# A nanobody against an Omnitrophota ribonuclease

Target, a ribonuclease from unclassified Candidatus Omnitrophota: MIVGVDEAGRGPLAGCVVACALYIKDKRKIINPELPKISSDYGYFRGSGKLIVKDSKKLSPLQREITFEQFRENTVFSVGLATPKEIDRLNILKATFVAFERAIAGLLKSYPRLKRADFIIDGNRFSTNIPIKYQCVVKADESVLEAAFASIVAKLFRDYLMGVADMCFPEWDFMKHKGYPTQEHIDIIEKYSLCPLHRRSFAPCHPEKGHTTNQRR

Starting nanobody: DVQLVESGGGLVNPGGSLRLSCAASGRTVSDLAVGWFRQAPGKEREFVVAIAWQDLIYDAVSLEGRFTISRDNAKNTVYLQINSLRPEDTAVYYCASKVNGPLNGPLSEANFDYWGQGTLVTVSS

A model of the two together, with the target as the first chain:
Amino acid sequence: MIVGVDEAGRGPLAGCVVACALYIKDKRKIINPELPKISSDYGYFRGSGKLIVKDSKKLSPLQREITFEQFRENTVFSVGLATPKEIDRLNILKATFVAFERAIAGLLKSYPRLKRADFIIDGNRFSTNIPIKYQCVVKADESVLEAAFASIVAKLFRDYLMGVADMCFPEWDFMKHKGYPTQEHIDIIEKYSLCPLHRRSFAPCHPEKGHTTNQRR
Amino acid sequence: DVQLVESGGGLVNPGGSLRLSCAASGRTVSDLAVGWFRQAPGKEREFVVAIAWQDLIYDAVSLEGRFTISRDNAKNTVYLQINSLRPEDTAVYYCASKVNGPLNGPLSEANFDYWGQGTLVTVSS
Repeated sequence: MIVGVDEAGRGPLAGCVVACALYIKDKRKIINPELPKISSDYGYFRGSGKLIVKDSKKLSPLQREITFEQFRENTVFSVGLATPKEIDRLNILKATFVAFERAIAGLLKSYPRLKRADFIIDGNRFSTNIPIKYQCVVKADESVLEAAFASIVAKLFRDYLMGVADMCFPEWDFMKHKGYPTQEHIDIIEKYSLCPLHRRSFAPCHPEKGHTTNQRR
Repeated sequence: DVQLVESGGGLVNPGGSLRLSCAASGRTVSDLAVGWFRQAPGKEREFVVAIAWQDLIYDAVSLEGRFTISRDNAKNTVYLQINSLRPEDTAVYYCASKVNGPLNGPLSEANFDYWGQGTLVTVSS
């Protein structure tokens, strides 16, 4: 039994880091068994159409949704997150570990037999007091199918949460940049300063730059 | 579809407390993002606070510590607790929800999809 663990949102200036822990119930239902090598371009074929499962960073929003719909019933997963305040208090590395632990703990609460699984953590660092067997694999989302699916789920959840953020704080246009440090986002921060979702420990959100926390009037 | 009904508004003294309720039907509140907005006389509607999946809170005024959102899944209801009420909190309070939860379709470009009729909170001066 393999559980893949990955996150989305380490780089943004705003919003949560989101993690997913995911198990595939029946790998025989994955179409394209002749491409077992995991690369930057996966295949997940369905019907007469051809659907390629890629690294979540390379898929369009619609491709991620279509891919998720094809695997959701054949998987069990849990999502965990760490908030901007937790990121500022801990730092991004430790907050990512907290998000991983929350995802893993939620999965084990719902599916206790997975405590015997091998956990593949995307990246080069993780530590936890959760009594699991784990290893870190750099770019696991490119080499381990469970981690690739976990990366898609984490990105979909984070994009959903940034969509809610856009509705709550429309001045910052989170739907477009998802909180990433694009020139547009930086220009908006210079114009409107920060919203409550900004990670104040990240440059350019640092308090020494004189920013205030604002909301729509 | 989703229907939202606010209740709990009324006249209160400054410094008092009030709990507003947003009862949902048609969908389970644990699958929704639910937000509170308010509109004071002569002003535009403004965002107050929202709760989303896994009790993630989006908070416009939490720095004051007076507005707290919570969810009761058994009653399918979202609450807004308002403490230390001030005259400037006088407004019609609306709850709203986004239909699409995590992982169920494209991200909406629109604001919240469903709105209650509102409940009036009046803080005496």

## The site

The site centred on a largely hydrophobic helical stretch of the target, including F157, Y160, L161, V164, M167 and C168. Around it lay strand residues V79 and L81, helical residues E65, F68 and R72, and loop residues such as C16, F169 and L197. All structures and outcomes described here were predicted by a model, and none was tested experimentally.

## Contacts across the three CDRs

In step 1, L56I in CDR2 with P106S in CDR3 made predicted binding much weaker. Binder L56 had rested against target C16 and L161, while P106 only grazed target E65. Isoleucine branches closer to the backbone and may have fitted poorly, but the variant could not be placed reliably, so the cause stayed open.

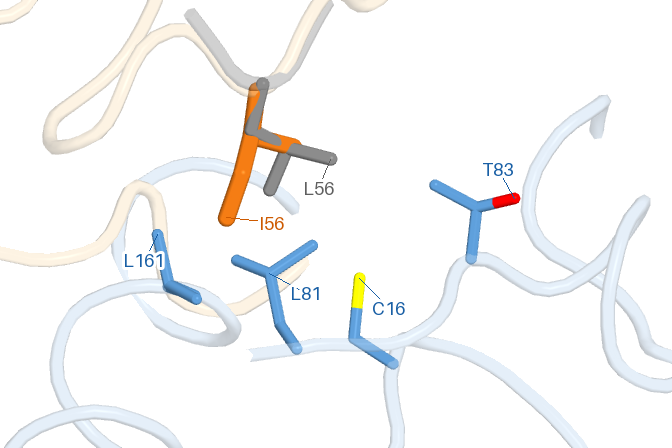
L56I overlaid on the earlier pose, with the old side chain gray, the new one orange and target C16, L81, T83 and L161 blue. Throughout, dashed lines are the polar contacts of just the one model drawn; the text goes by what most predictions agree on, which may be fewer bonds.

Step 2, Y58W in CDR2 with F112Y in CDR3, scored far below the starting design. Binder Y58 had hydrogen-bonded to the target L161 backbone amid V164, A165, C168, F169 and L197, and F112 had touched target M167. No dependable complex emerged. Either enlarged side chain might have crowded its surroundings.

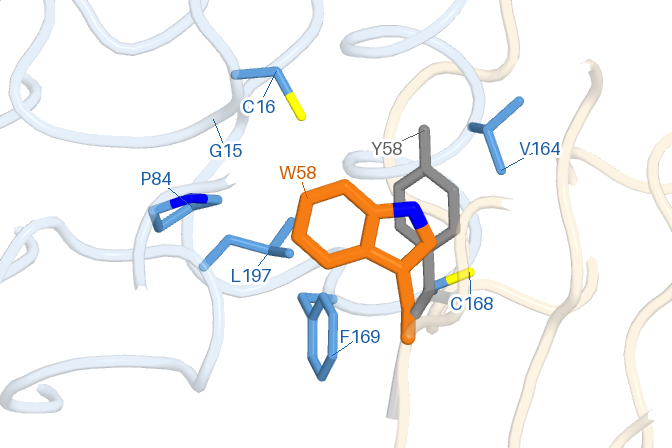
Y58W overlaid on the earlier pose, near target V164, C168, F169 and L197.

For modelled binding, A33M in CDR1 with P102Y in CDR3 was very harmful in step 3. Binder A33 had sat against target V164, and P102 against target F157 and Y160. The model found no convincing arrangement, perhaps because these close contacts left little room for larger residues.

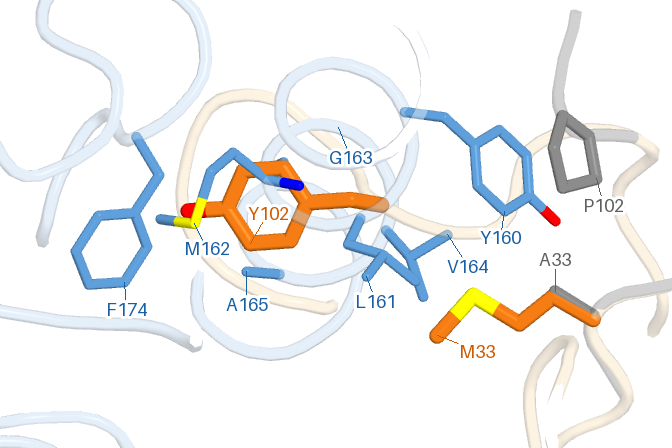
P102Y and A33M overlaid on the earlier pose, with target Y160, L161, G163 and V164.

In step 4, the CDR3 substitutions N100R and A110G greatly weakened predicted binding. The original residues had only brushed target Y160 and M167, respectively. Such slight contacts did not explain why the variant lacked a credible pose.

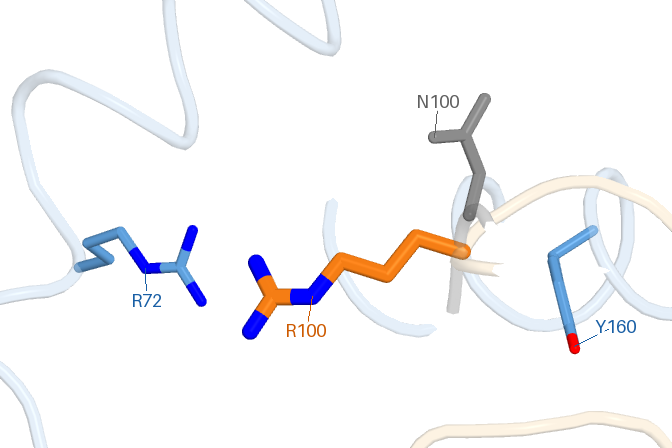
N100R overlaid on the earlier pose, with target R72 and Y160.

Scoring placed step 5, Y58F with the CDR3 substitution L103Y, far below the start. Phenylalanine lacks the hydroxyl that could bond to target L161. Binder L103 had contacted target F157 and hydrogen-bonded through its backbone to target R72. With the new pose uncertain, neither substitution could be singled out.

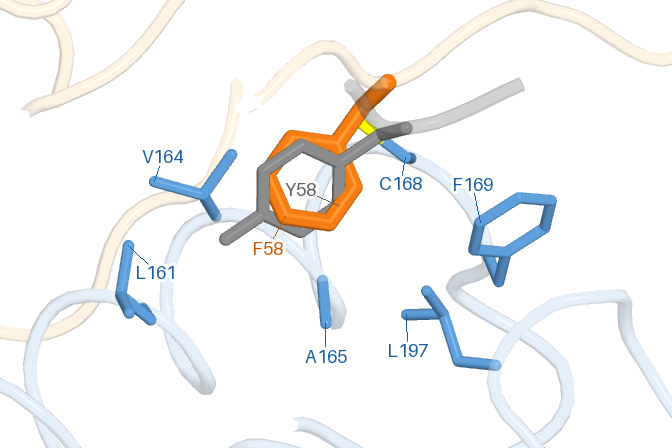
Y58F among target L161, V164, A165, C168, F169 and L197.

In step 6, L32F in CDR1 with G105Y in CDR3 was strongly detrimental to computed binding. Binder L32 had skimmed target Y160, and G105 had made no lasting contact. Added bulk or lost glycine flexibility may have disturbed the loops, though there was no trustworthy pose to check. The starting nanobody remained the best design so far.

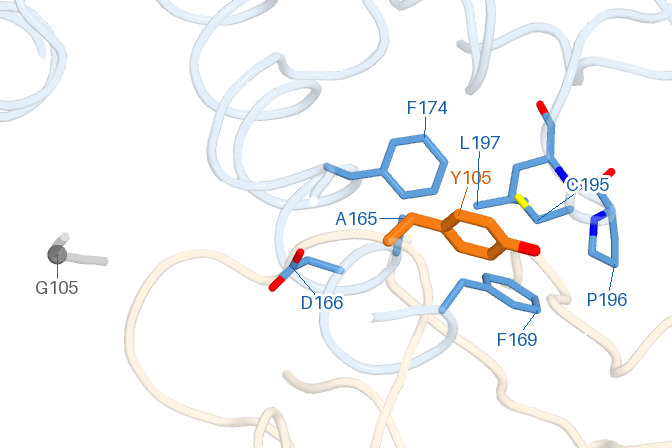
G105Y overlaid on the earlier pose, with target D166, F169, P196 and L197.

## CDR3 and CDR2 along the central helix

In step 7, N100F with P106S made predicted binding stronger, and both were carried forward. Where N100 had scarcely reached target Y160, F100 lay against target L156, F157 and Y160. S106 made no persistent contact. Elsewhere, binder F37 and K98 gained target M167 and G163, respectively, and binder E46 formed a salt bridge with target R216, while P102 left target F157. An aromatic ring covering a hydrophobic patch was the likeliest explanation, although N100F was never tested alone.

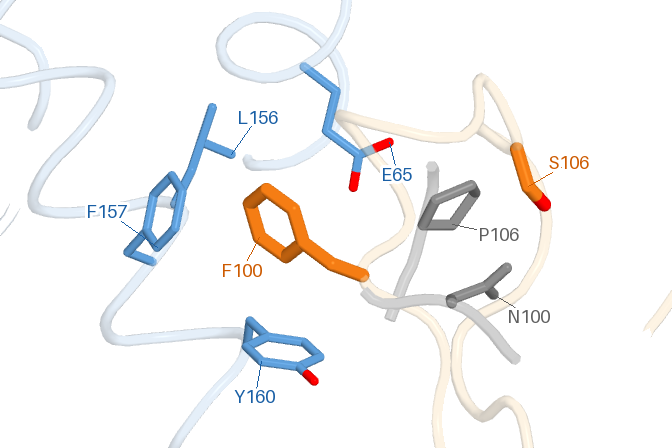
N100F and P106S, with target E65, L156, F157 and Y160.

Step 8, K98H with F100W in CDR3, scored below the best design so far. The long K98 side chain had spanned target G163, V164 and M167, whereas histidine reached only M167. W100 held target F157 and Y160 but lost L156. Binder F112 gained target M167 and C168, but the E46 salt bridge, the F37 contact and a backbone hydrogen bond from P102 to target R72 disappeared. Both new rings seemed to follow the helix less closely.

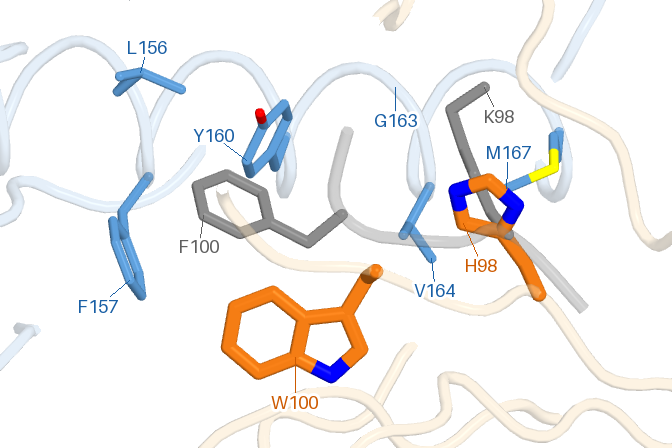
F100W and K98H, with target L156, F157, Y160, V164 and M167.

For predicted binding, A52L with W53F in CDR2 was beneficial in step 9, and both were kept. A52 had hardly touched target L161, while L52 reached target V164. F53 retained the tryptophan's contacts with target V79 and F157 and added L81. The pose shifted, bringing binder Y58, K98 and F100 against target F169, Y160 and F68, respectively, at the cost of contacts including the E46 salt bridge. Redistributing hydrophobic bulk between these neighbours may have seated the loop better between strand and helix.

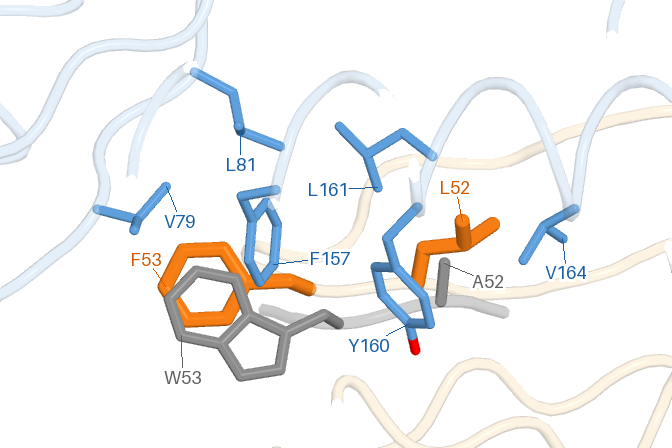
W53F and A52L, with target V79, L81, F157, L161 and V164.

## Both flanks of the helix

In step 10, D59F in CDR2 with A110L in CDR3 made modelled binding weaker. F59, like the aspartate, only grazed target F169 and P196, adding hydrophobic surface with little to cover. A110 had by now nestled against target D166, M167 and M175. Leucine touched G163 and M175 instead, and binder F112 lost target V164, suggesting that the extra bulk displaced nearby packing.

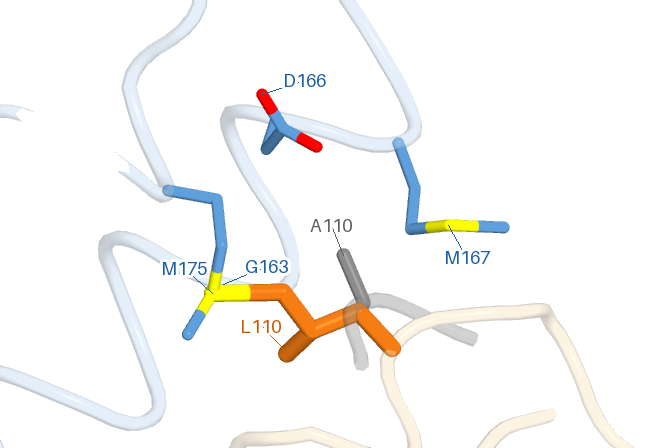
A110L, with target G163, D166, M167 and M175.

Scoring put step 11, Y58V with the CDR3 substitution L107H, far below the best design so far. Valine kept target F169 and L197 but lost V164, A165, C168 and the hydrogen bond to L161. H107 gave up leucine's contact with target E65. Binder F53 and L56 also lost target L81 and C16, respectively, so CDR2 appeared to have loosened more widely.

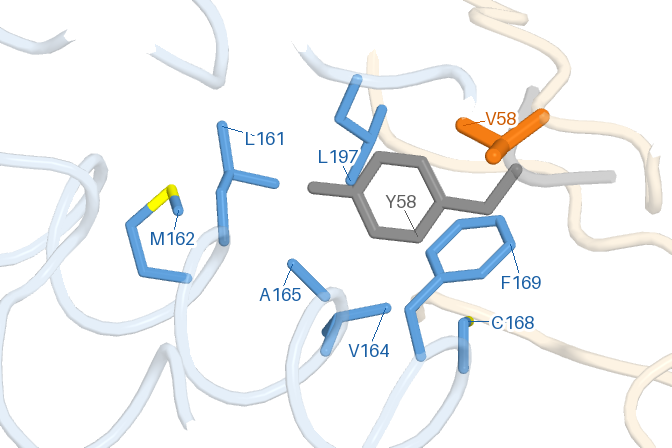
Y58V among target L161, V164, A165, C168, F169 and L197.

In step 12, Y58L with the CDR3 substitution S108N was essentially inconsequential for predicted binding, and neither was kept. Leucine retained target C168, F169 and L197 without the L161 hydrogen bond, and binder L56 lost target C16. N108 exchanged serine's marginal contact with target M175 for a hydrogen bond to target E65. That bond may have offset the losses, or leucine may have filled enough of the tyrosine's space.

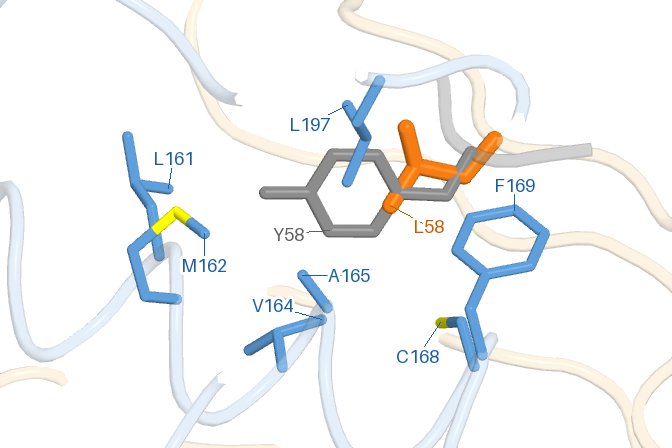
Y58L among target L161, V164, A165, C168, F169 and L197.

## The CDR3 base and the target's aromatic patch

In step 13, N104G with F112K in CDR3 strengthened predicted binding, and both were adopted. N104 had made no stable contact, and G104 only brushed target R72. K112 abandoned the phenylalanine's packing against target V164 and M167. Meanwhile, framework F37 gained target M167 and C168, and binder A33 gained target Y160, although Y58 and F100 lost target F169 and F68, respectively. The benefit was probably indirect: removing the ring may have let the framework approach, or glycine may have relaxed the loop.

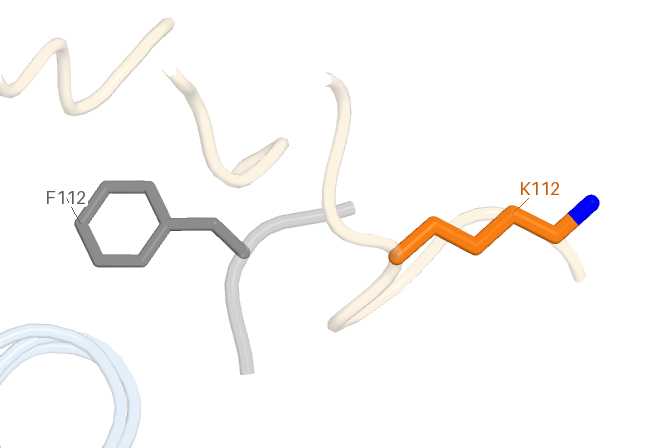
F112K, with the old binder overlaid on the new pose and no target residue close enough to draw.

Step 14, L52I with P102W, scored below the best design so far. I52 still touched target V164. W102 kept proline's contacts with target F68 and L156 and its backbone hydrogen bond to R72, and added V153 and F157. However, binder A33 lost target Y160 and F53 lost target L161. More packing in CDR3 apparently failed to make up for poorer seating of the other loops.

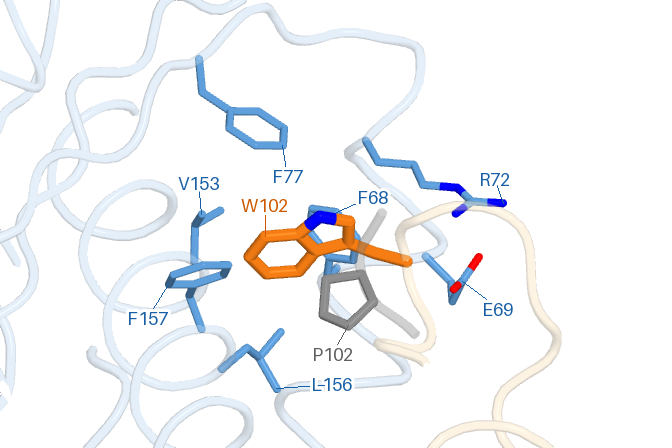
P102W, with target F68, R72, V153, L156 and F157.

For computed binding, Y58K with F100L was very harmful in step 15. Y58 had bonded to the target L161 backbone beside V164, A165 and L197, while F100 had covered target F157 and Y160. No reliable pose remained. A charge in hydrophobic surroundings, the loss of aromatic packing, or both could have been responsible.

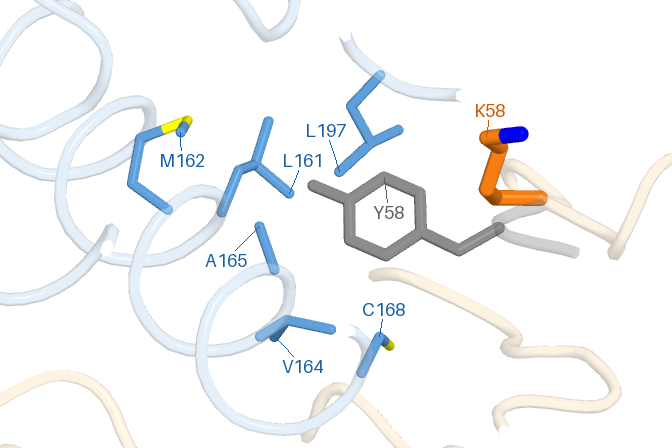
Y58K among target L161, V164, A165, C168 and L197.

## The whole interface

The best design overall came from step 13 and carried A52L, W53F, N100F, N104G, P106S and F112K. It ranked far above the start, with a confidently predicted interface.

Final nanobody: DVQLVESGGGLVNPGGSLRLSCAASGRTVSDLAVGWFRQAPGKEREFVVAILFQDLIYDAVSLEGRFTISRDNAKNTVYLQINSLRPEDTAVYYCASKVFGPLGGSLSEANKDYWGQGTLVTVSS

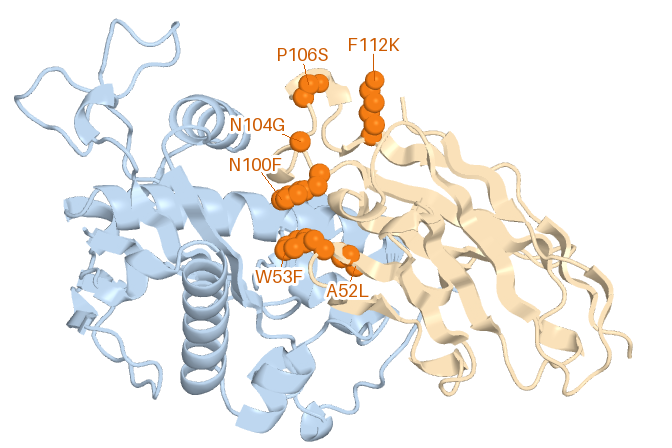
The final complex, with the target pale blue, the binder pale orange and side chains that differ from the start as orange spheres.

The predictions favored close hydrophobic coverage of the target helix from L156 to C168. In CDR3, that meant phenylalanine at 100 against target F157 and Y160, compact proline at 102, and the long lysine chain at 98. In CDR2, it meant leucines at 52 and 56 and phenylalanine at 53, with Q54 hydrogen-bonding to the target V79 backbone. Framework aromatics F37 and F47 covered target M167 to F169. Tyrosine at binder position 58 supplied both packing and a hydrogen bond; only leucine, paired with S108N, held level with it.

The predictions disfavored variants with extra bulk at binder positions 33, 102 or 110, with glycine at 110, with tryptophan, phenylalanine, valine or lysine at 58, or with arginine, tryptophan or leucine at 100. Because substitutions always came in pairs, these cautions applied most firmly to the combinations tried.